The starting design was a 69-residue minibinder that laid a short strand and two helices against its target, a copper-binding protein from Leptospirillum.

Target sequence: MAGVLGMVLSGTLALADDMGGGMGDMNGMSNMSSGMGSSSSSPAVGHGKGVVKSLDTKAGTVTITHGPIKEFGWKGMTMAFSVKHRSFLSSLKKGEQVQFDVIQDNNGPVITKIEERP

Starting design: SPPPPPAPYKAEFEDEESARSFEAWLYEQLRKLEEARRRGLSEEEYRNTRRWLYYYLRYVEEEKRKMAQ

Structure prediction before any mutation:
């Protein structure tokens, strides 16, 4: 049965494939270039700047309203990021202007460096 | 060690172009993930990463629909 690998791809074919009909729309995505030139070697590190919107010290996350992150092709948005070390959160407060480094991890973007901007 | 369990990641986009840029990045990560699987990425890492990418894709598609209305 040629579809066996396809079922693994979507988890359960009957449940995942039909949610939103994304397969047809995904066809055009490979042509929408993200500007992937000869950017850095393996670990793409994004450099962001923004304002801390909120902190969740129990979850280890910070929500930042930030401008573009060129290394990822992102425009400005507000997003929650996990932090590599909880101690990063101790020196931050809502409303502060910050700059940060972020990498893509297995569970999403993770801030590896963050500091207040003067 | 594996990251904490998934939390509801919220993203607010300035406009449709910003949402489309994030979505394009997500599809590129999916393409790279499939290549990594063929090169021997562990089943556990593959499933975890795929789960997060699909959560973000579903979220951004819904946000795009809201902005188009």

All structures and outcomes here were computed, and no affinity was measured.

The binder's strand ran beside a target strand, with Glu12 hydrogen-bonding backbone to backbone with the target's Thr78. Around it, binder residues Tyr9, Phe13 and Glu14 rested on the target's Ala80, Met77 and Gly76, respectively. The first helix set Phe22 and Trp25 against a largely hydrophobic patch around the target's Phe72, Trp74, Met77 and Met79, while its Glu17 formed a salt bridge with the target's Lys75. From the second helix, Glu45, Thr49 and Trp52 hydrogen-bonded to a target loop at Asn106 and Asn107. This design served as the current lead until a variant surpassed it.

Trial 1, E45D, came out about level in the prediction. Glu45 had hydrogen-bonded to the target's Asn106, whereas aspartate, one carbon shorter, only grazed it in a shifted pose. That bond seemed dispensable, and the starting design was kept.

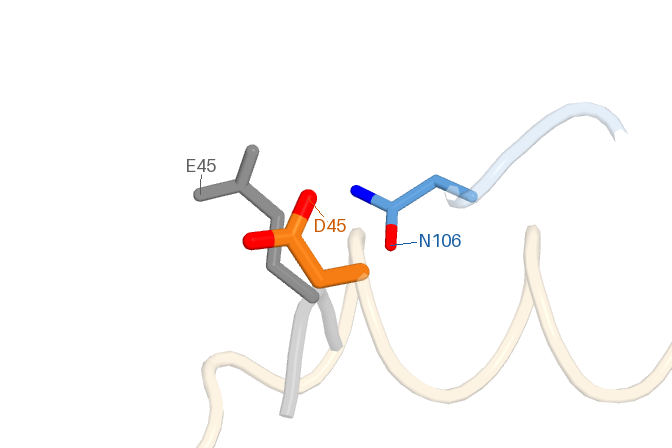
E45D beside the target's Asn106, with the old side chain gray, the new one orange and target residues blue. The close-ups each come from a single predicted structure, whose polar contacts are dashed; the text goes by what most predictions agree on, which may be fewer bonds.

Trial 2, R65K, left predicted binding essentially unchanged. The pose moved, but neither positively charged side chain, far along the second helix, made steady contact with the target. The substitution was not kept.

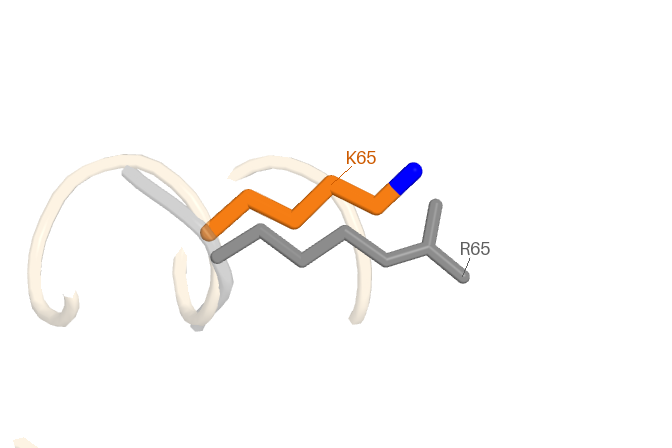
R65K, with the old binder laid onto the new pose and no target residue near enough to draw.

Trial 3, S21A+Q29E+E35R+T49R, was predicted to strengthen binding. Thr49 had hydrogen-bonded to the target's Asn106; the longer arginine lay against that residue and bonded to the backbone of the target's Asp105. In the first helix, position 21 still brushed the target's Gly73 and Lys75, position 29 lost a faint contact, and position 35 stayed clear. The pose shifted, costing some contacts, including the Glu45 hydrogen bond. Arg49 was a plausible but unisolated contributor, and all four substitutions entered the current lead.

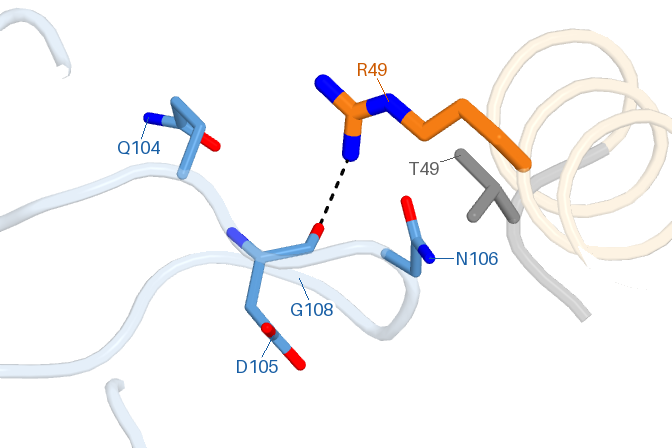
T49R with the target's Gln104, Asp105, Asn106 and Gly108.

Trial 4, F13A+S18A+E45I, was expected to reduce affinity and was dropped. On the binder's strand, Ala13 scarcely reached the target's Met77, which phenylalanine had covered. In the first helix, Ala18 lacked the hydroxyl with which serine could bond to the backbone of the target's Gly76. Ile45 gained packing on the target's Asn106, but Arg49 lost its hydrogen bond. Any of these losses could have mattered.

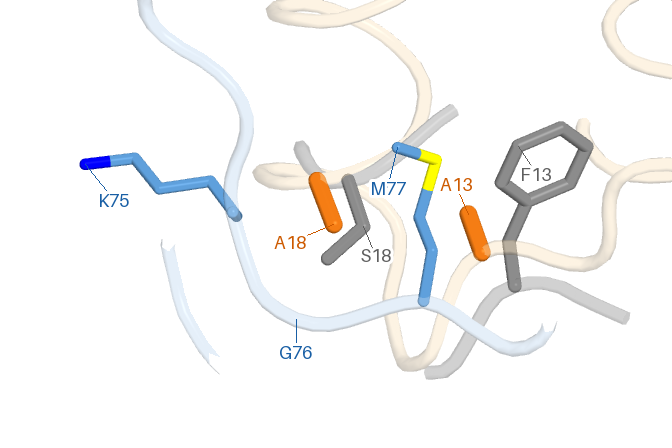
S18A and F13A with the target's Lys75, Gly76 and Met77.

Trial 5, E12W+F13I+W52Y, fell far behind in the prediction and was discarded. The variant could not be placed reliably, so its contacts were unknown. It altered both strand residues facing the target's Met77 and Thr78, along with a tryptophan lying across the target's Asn107, Gly108 and Pro109. Disturbing two parts of the interface together may have been too much.

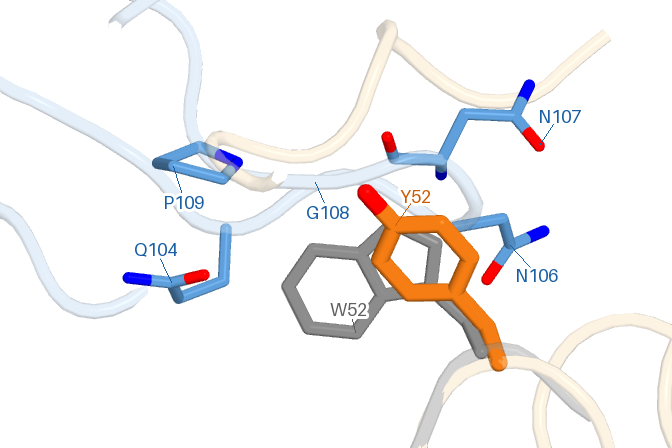
W52Y laid onto the earlier pose, with the target's Gln104 and Asn106 through Pro109.

Trial 6, P6A+E12I+A21E, was predicted to weaken binding greatly and was rejected. No dependable pose emerged. Pro6 had made no steady contact, which put more suspicion on the strand's Glu12 and on Ala21, where a longer, charged side chain might have crowded the target's Gly73 and Lys75.

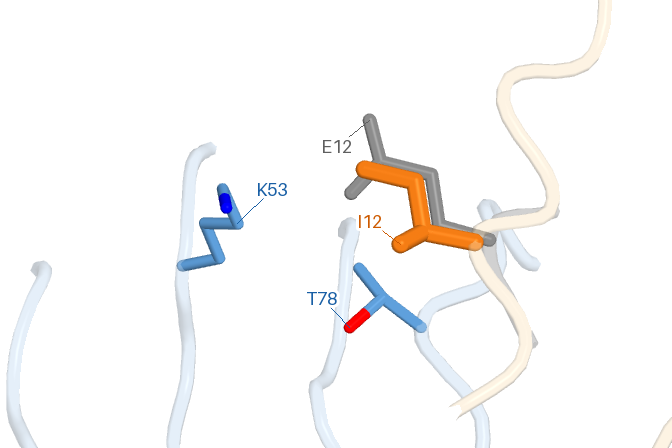
E12I laid onto the earlier pose, with the target's Lys53 and Thr78.

Trial 7, E12F+S18Q+F22L+W25L, came out far behind in the prediction and was set aside. Its placement was uncertain. Phe22 and Trp25 had both lain against the target's Trp74, and leucine, though hydrophobic, lacks their broad, flat rings. Poorer coverage was one possible cause, alongside the changes to Glu12 and Ser18, both hydrogen-bonded to the target's backbone.

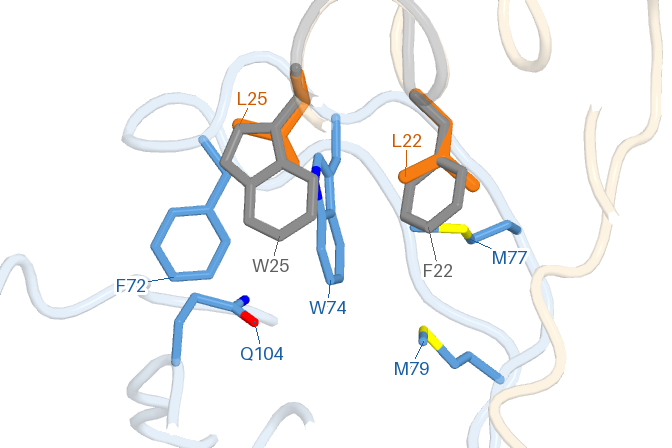
W25L and F22L laid onto the earlier pose, with the target's Phe72, Trp74, Met77, Met79 and Gln104.

Trial 8, A24R+E28R+E45D, was expected to enhance affinity and became the current lead. Position 24 stayed out of contact, but Arg28 reached from the first helix to bond with the backbone of the target's Phe72, which glutamate had not engaged. In the shifted pose, Asp45 settled against the target's Asn106, Arg49 gained a backbone hydrogen bond to it, and Phe22 regained the target's Met79. Since E45D alone had been neutral earlier, the arginines or the combination probably mattered.

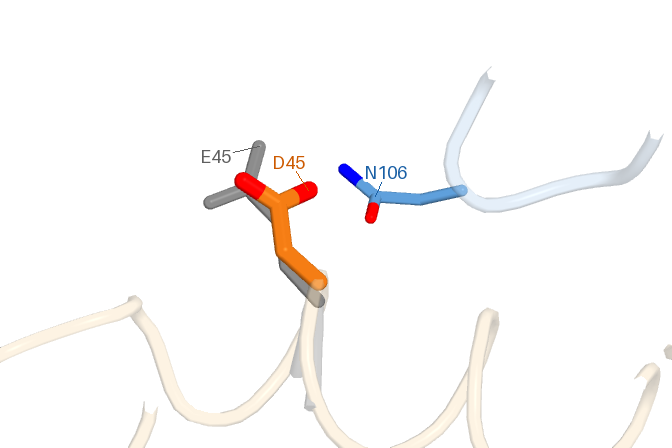
E45D with the target's Asn106, the old binder laid onto the new pose.

Trial 9, R38F, made no appreciable difference to the prediction. Neither the charged nor the aromatic side chain at this first-helix position held steady contact with the target, and Arg38 stayed.

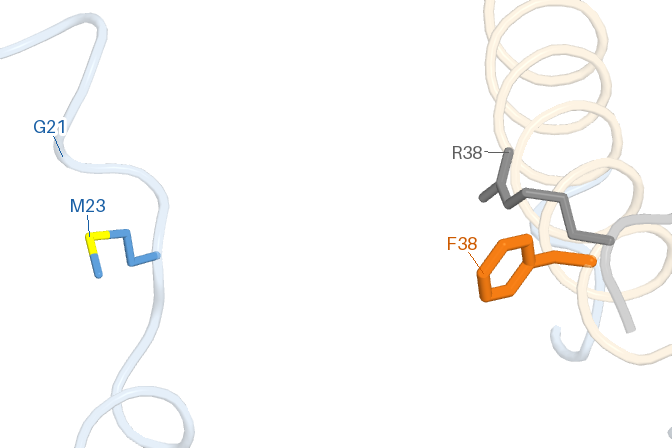
R38F with the target's Gly21 and Met23.

Trial 10, Y9E+K32E+D45E, was predicted to weaken binding and was not adopted. Tyr9, in the loop before the binder's strand, had covered the target's Ala80, while glutamate made no lasting contact. Glu45 only skimmed the target's Asn106, and position 32 remained clear. Lost packing may have explained the result, although the added negative charge could also have contributed.

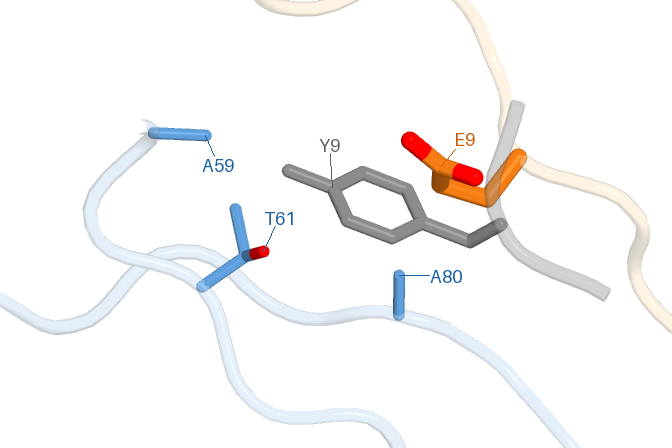
Y9E with the target's Ala59, Thr61 and Ala80.

Trial 11, A11V, came out ahead in the prediction and was carried forward. Ala11 had hardly touched the target's Thr78, but valine nestled against the target's Met77 and Met79. Its branched, nonpolar side chain suits a strand and probably filled space beside the methionines. As the pose adjusted, Ser18 and Trp52 regained hydrogen bonds to the target's backbone, while Glu17 lost packing on the target's Lys75. Here a single substitution accounted for the gain.

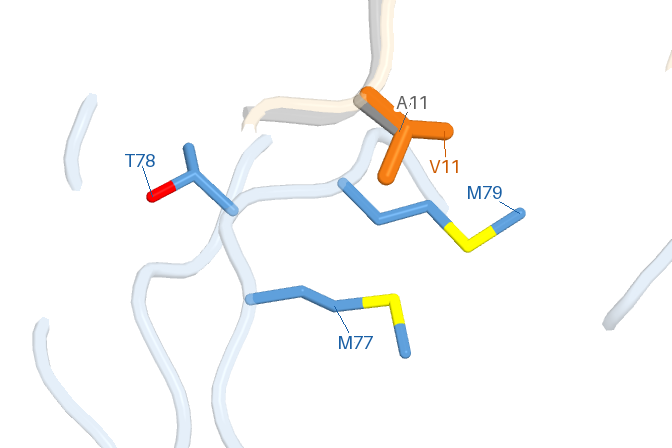
A11V with the target's Met77, Thr78 and Met79.

Trial 12, R49Y+W52S, was predicted to strengthen binding, and both substitutions joined the current lead. Tyr49 exchanged arginine's hydrogen bond for packing on the target's Asp105 and Asn106. Ser52 gave up tryptophan's broad contact with the target's Met79 and Asn107 through Pro109, and bonded instead to the backbone of Asn106 in that loop. Glu17 returned to the target's Lys75. The pair may have let the second helix seat better, though the contacts alone did not explain the gain.

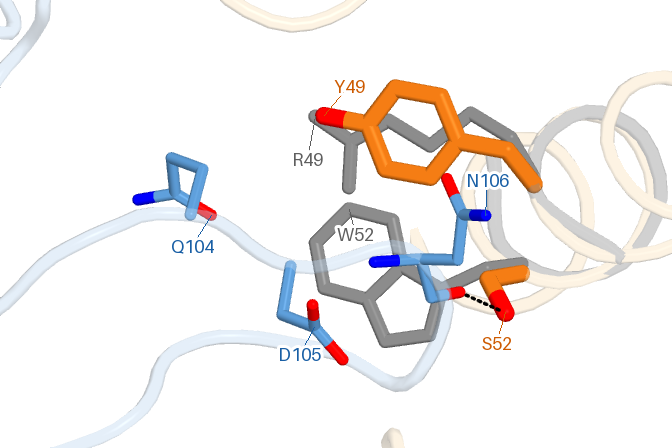
R49Y and W52S with the target's Gln104, Asp105 and Asn106, the old binder laid onto the new pose.

Trial 13, E12R+A21V+Y54F, was expected to reduce affinity sharply and was abandoned. No trustworthy pose was found. Tyr54 had been clear of the target, but Ala21 now sat against the target's Lys75, where valine might not have fitted. Reversing the charge at the strand's position 12 was another candidate.

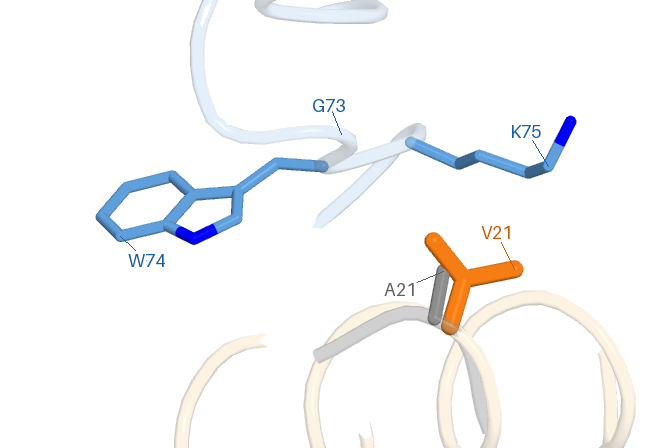
A21V laid onto the earlier pose, with the target's Gly73, Trp74 and Lys75.

Trial 14, R35T+R50I, landed far behind in the prediction and was not retained. Neither helical position held steady target contact before or after, although the pose shifted and Tyr49 left the target's Asp105. These contacts did not explain so large a drop. Branched side chains that favor helices less, or the loss of two positive charges, may have acted indirectly.

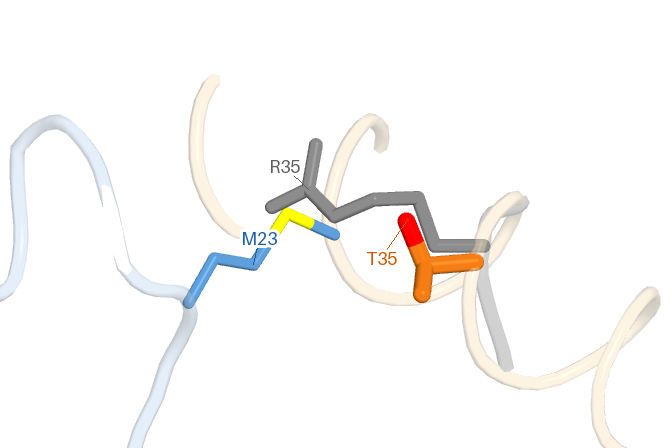
R35T with the target's Met23, the old binder laid onto the new pose.

Trial 15, F22K+L30M+R50N, was predicted to weaken binding severely and was discarded. The complex could not be modelled with confidence. Only Phe22 had been in steady contact, against the target's Trp74 and Met77, and lysine would have brought a charge into that hydrophobic patch. This was a likely cause, although position 50 had also changed in the preceding trial.

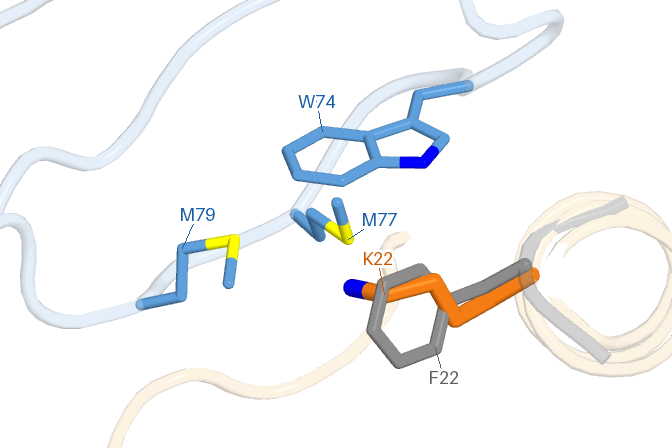
F22K laid onto the earlier pose, with the target's Trp74, Met77 and Met79.

Trial 16, P8K, was expected to enhance affinity and became the current lead. In the binder's opening loop, proline had just brushed the target's Ala80. Lysine, long, flexible and able to donate hydrogen bonds, reached the backbone of the target's Asn107, and the shifted pose brought the binder's Asn48 against the target's Asn106. The gain probably came from holding that loop at more points.

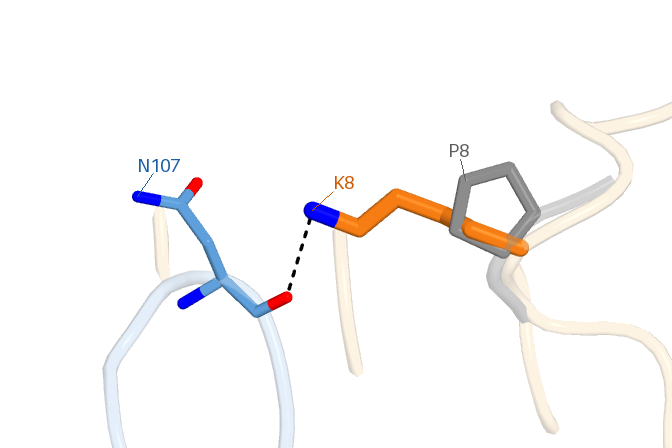
P8K with the target's Asn107, the old binder laid onto the new pose.

Trial 17, A21K, came out far behind in the prediction, so alanine stayed. This one substitution left the binder without a reliable pose. Ala21 had rested on the target's Lys75, and a second lysine could have caused both crowding and repulsion. Size was the explanation that also fitted the glutamate and valine variants.

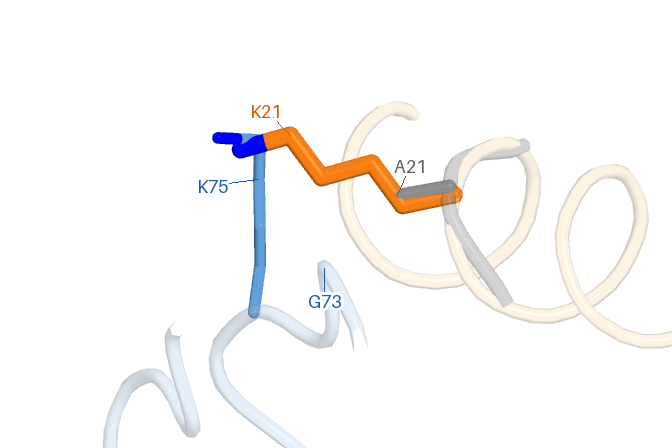
A21K laid onto the earlier pose, with the target's Gly73 and Lys75.

Trial 18, E12R+R28Y+K32R+L33F, was expected to reduce affinity greatly and was rejected. Its pose was too uncertain to interpret. Positions 32 and 33 had lacked steady contacts, and Arg28 by then only grazed the target's Phe72. Glu12, however, now formed a salt bridge with the target's Lys53, which arginine could not preserve. Every variant replacing Glu12 had fared very poorly, but each carried other substitutions too.

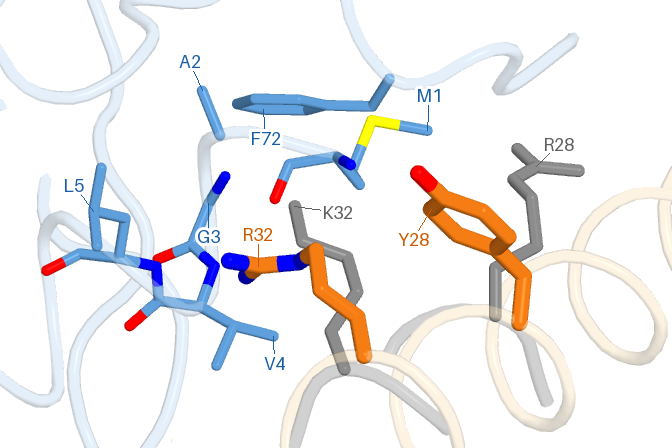
K32R and R28Y laid onto the earlier pose, with the target's Met1 through Leu5 and Phe72.

The best design overall came from trial 16 and carried P8K+A11V+S21A+A24R+E28R+Q29E+E35R+E45D+T49Y+W52S. It finished far ahead of the start in the prediction, with a confidently modelled interface.

Final design: SPPPPPAKYKVEFEDEESARAFERWLYRELRKLERARRRGLSEEDYRNYRRSLYYYLRYVEEEKRKMAQ

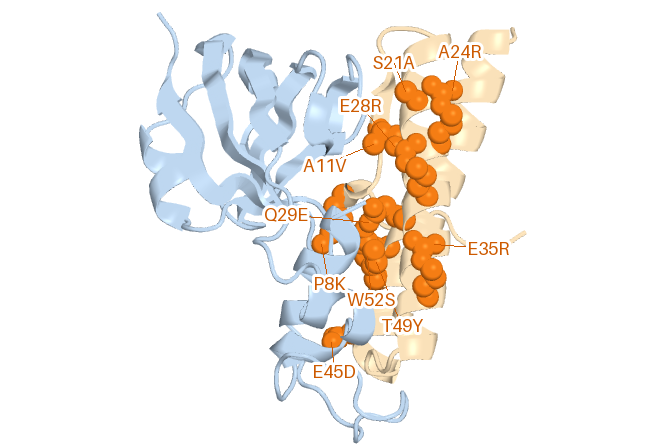
The final complex, with the target pale blue, the binder pale orange and side chains that differ from the start as orange spheres.

For this target, the predictions favored a binder strand paired with the target's Gly76 and Thr78, with Val11 and Phe13 covering the target's methionines and an acidic residue at 12 facing the target's Lys53. On the first helix, they favored aromatic rings at 22 and 25 against the target's Trp74 patch, Ser18 bonded to the target's backbone, and a small residue at 21 beside the target's Lys75. The target's loop at Asn106 and Asn107 suited polar partners, namely Lys8, Asp45, Asn48 and Ser52, with Tyr49 lying against it.

Only the choices at 8, 11 and 21 were supported by single substitutions that changed the outcome. With that caution, the predictions argued against bulk at 21, replacing Glu12, and removing the rings at 9, 13, 22 or 25. They also warned against treating positions outside the interface, such as 35 and 50, as free to change.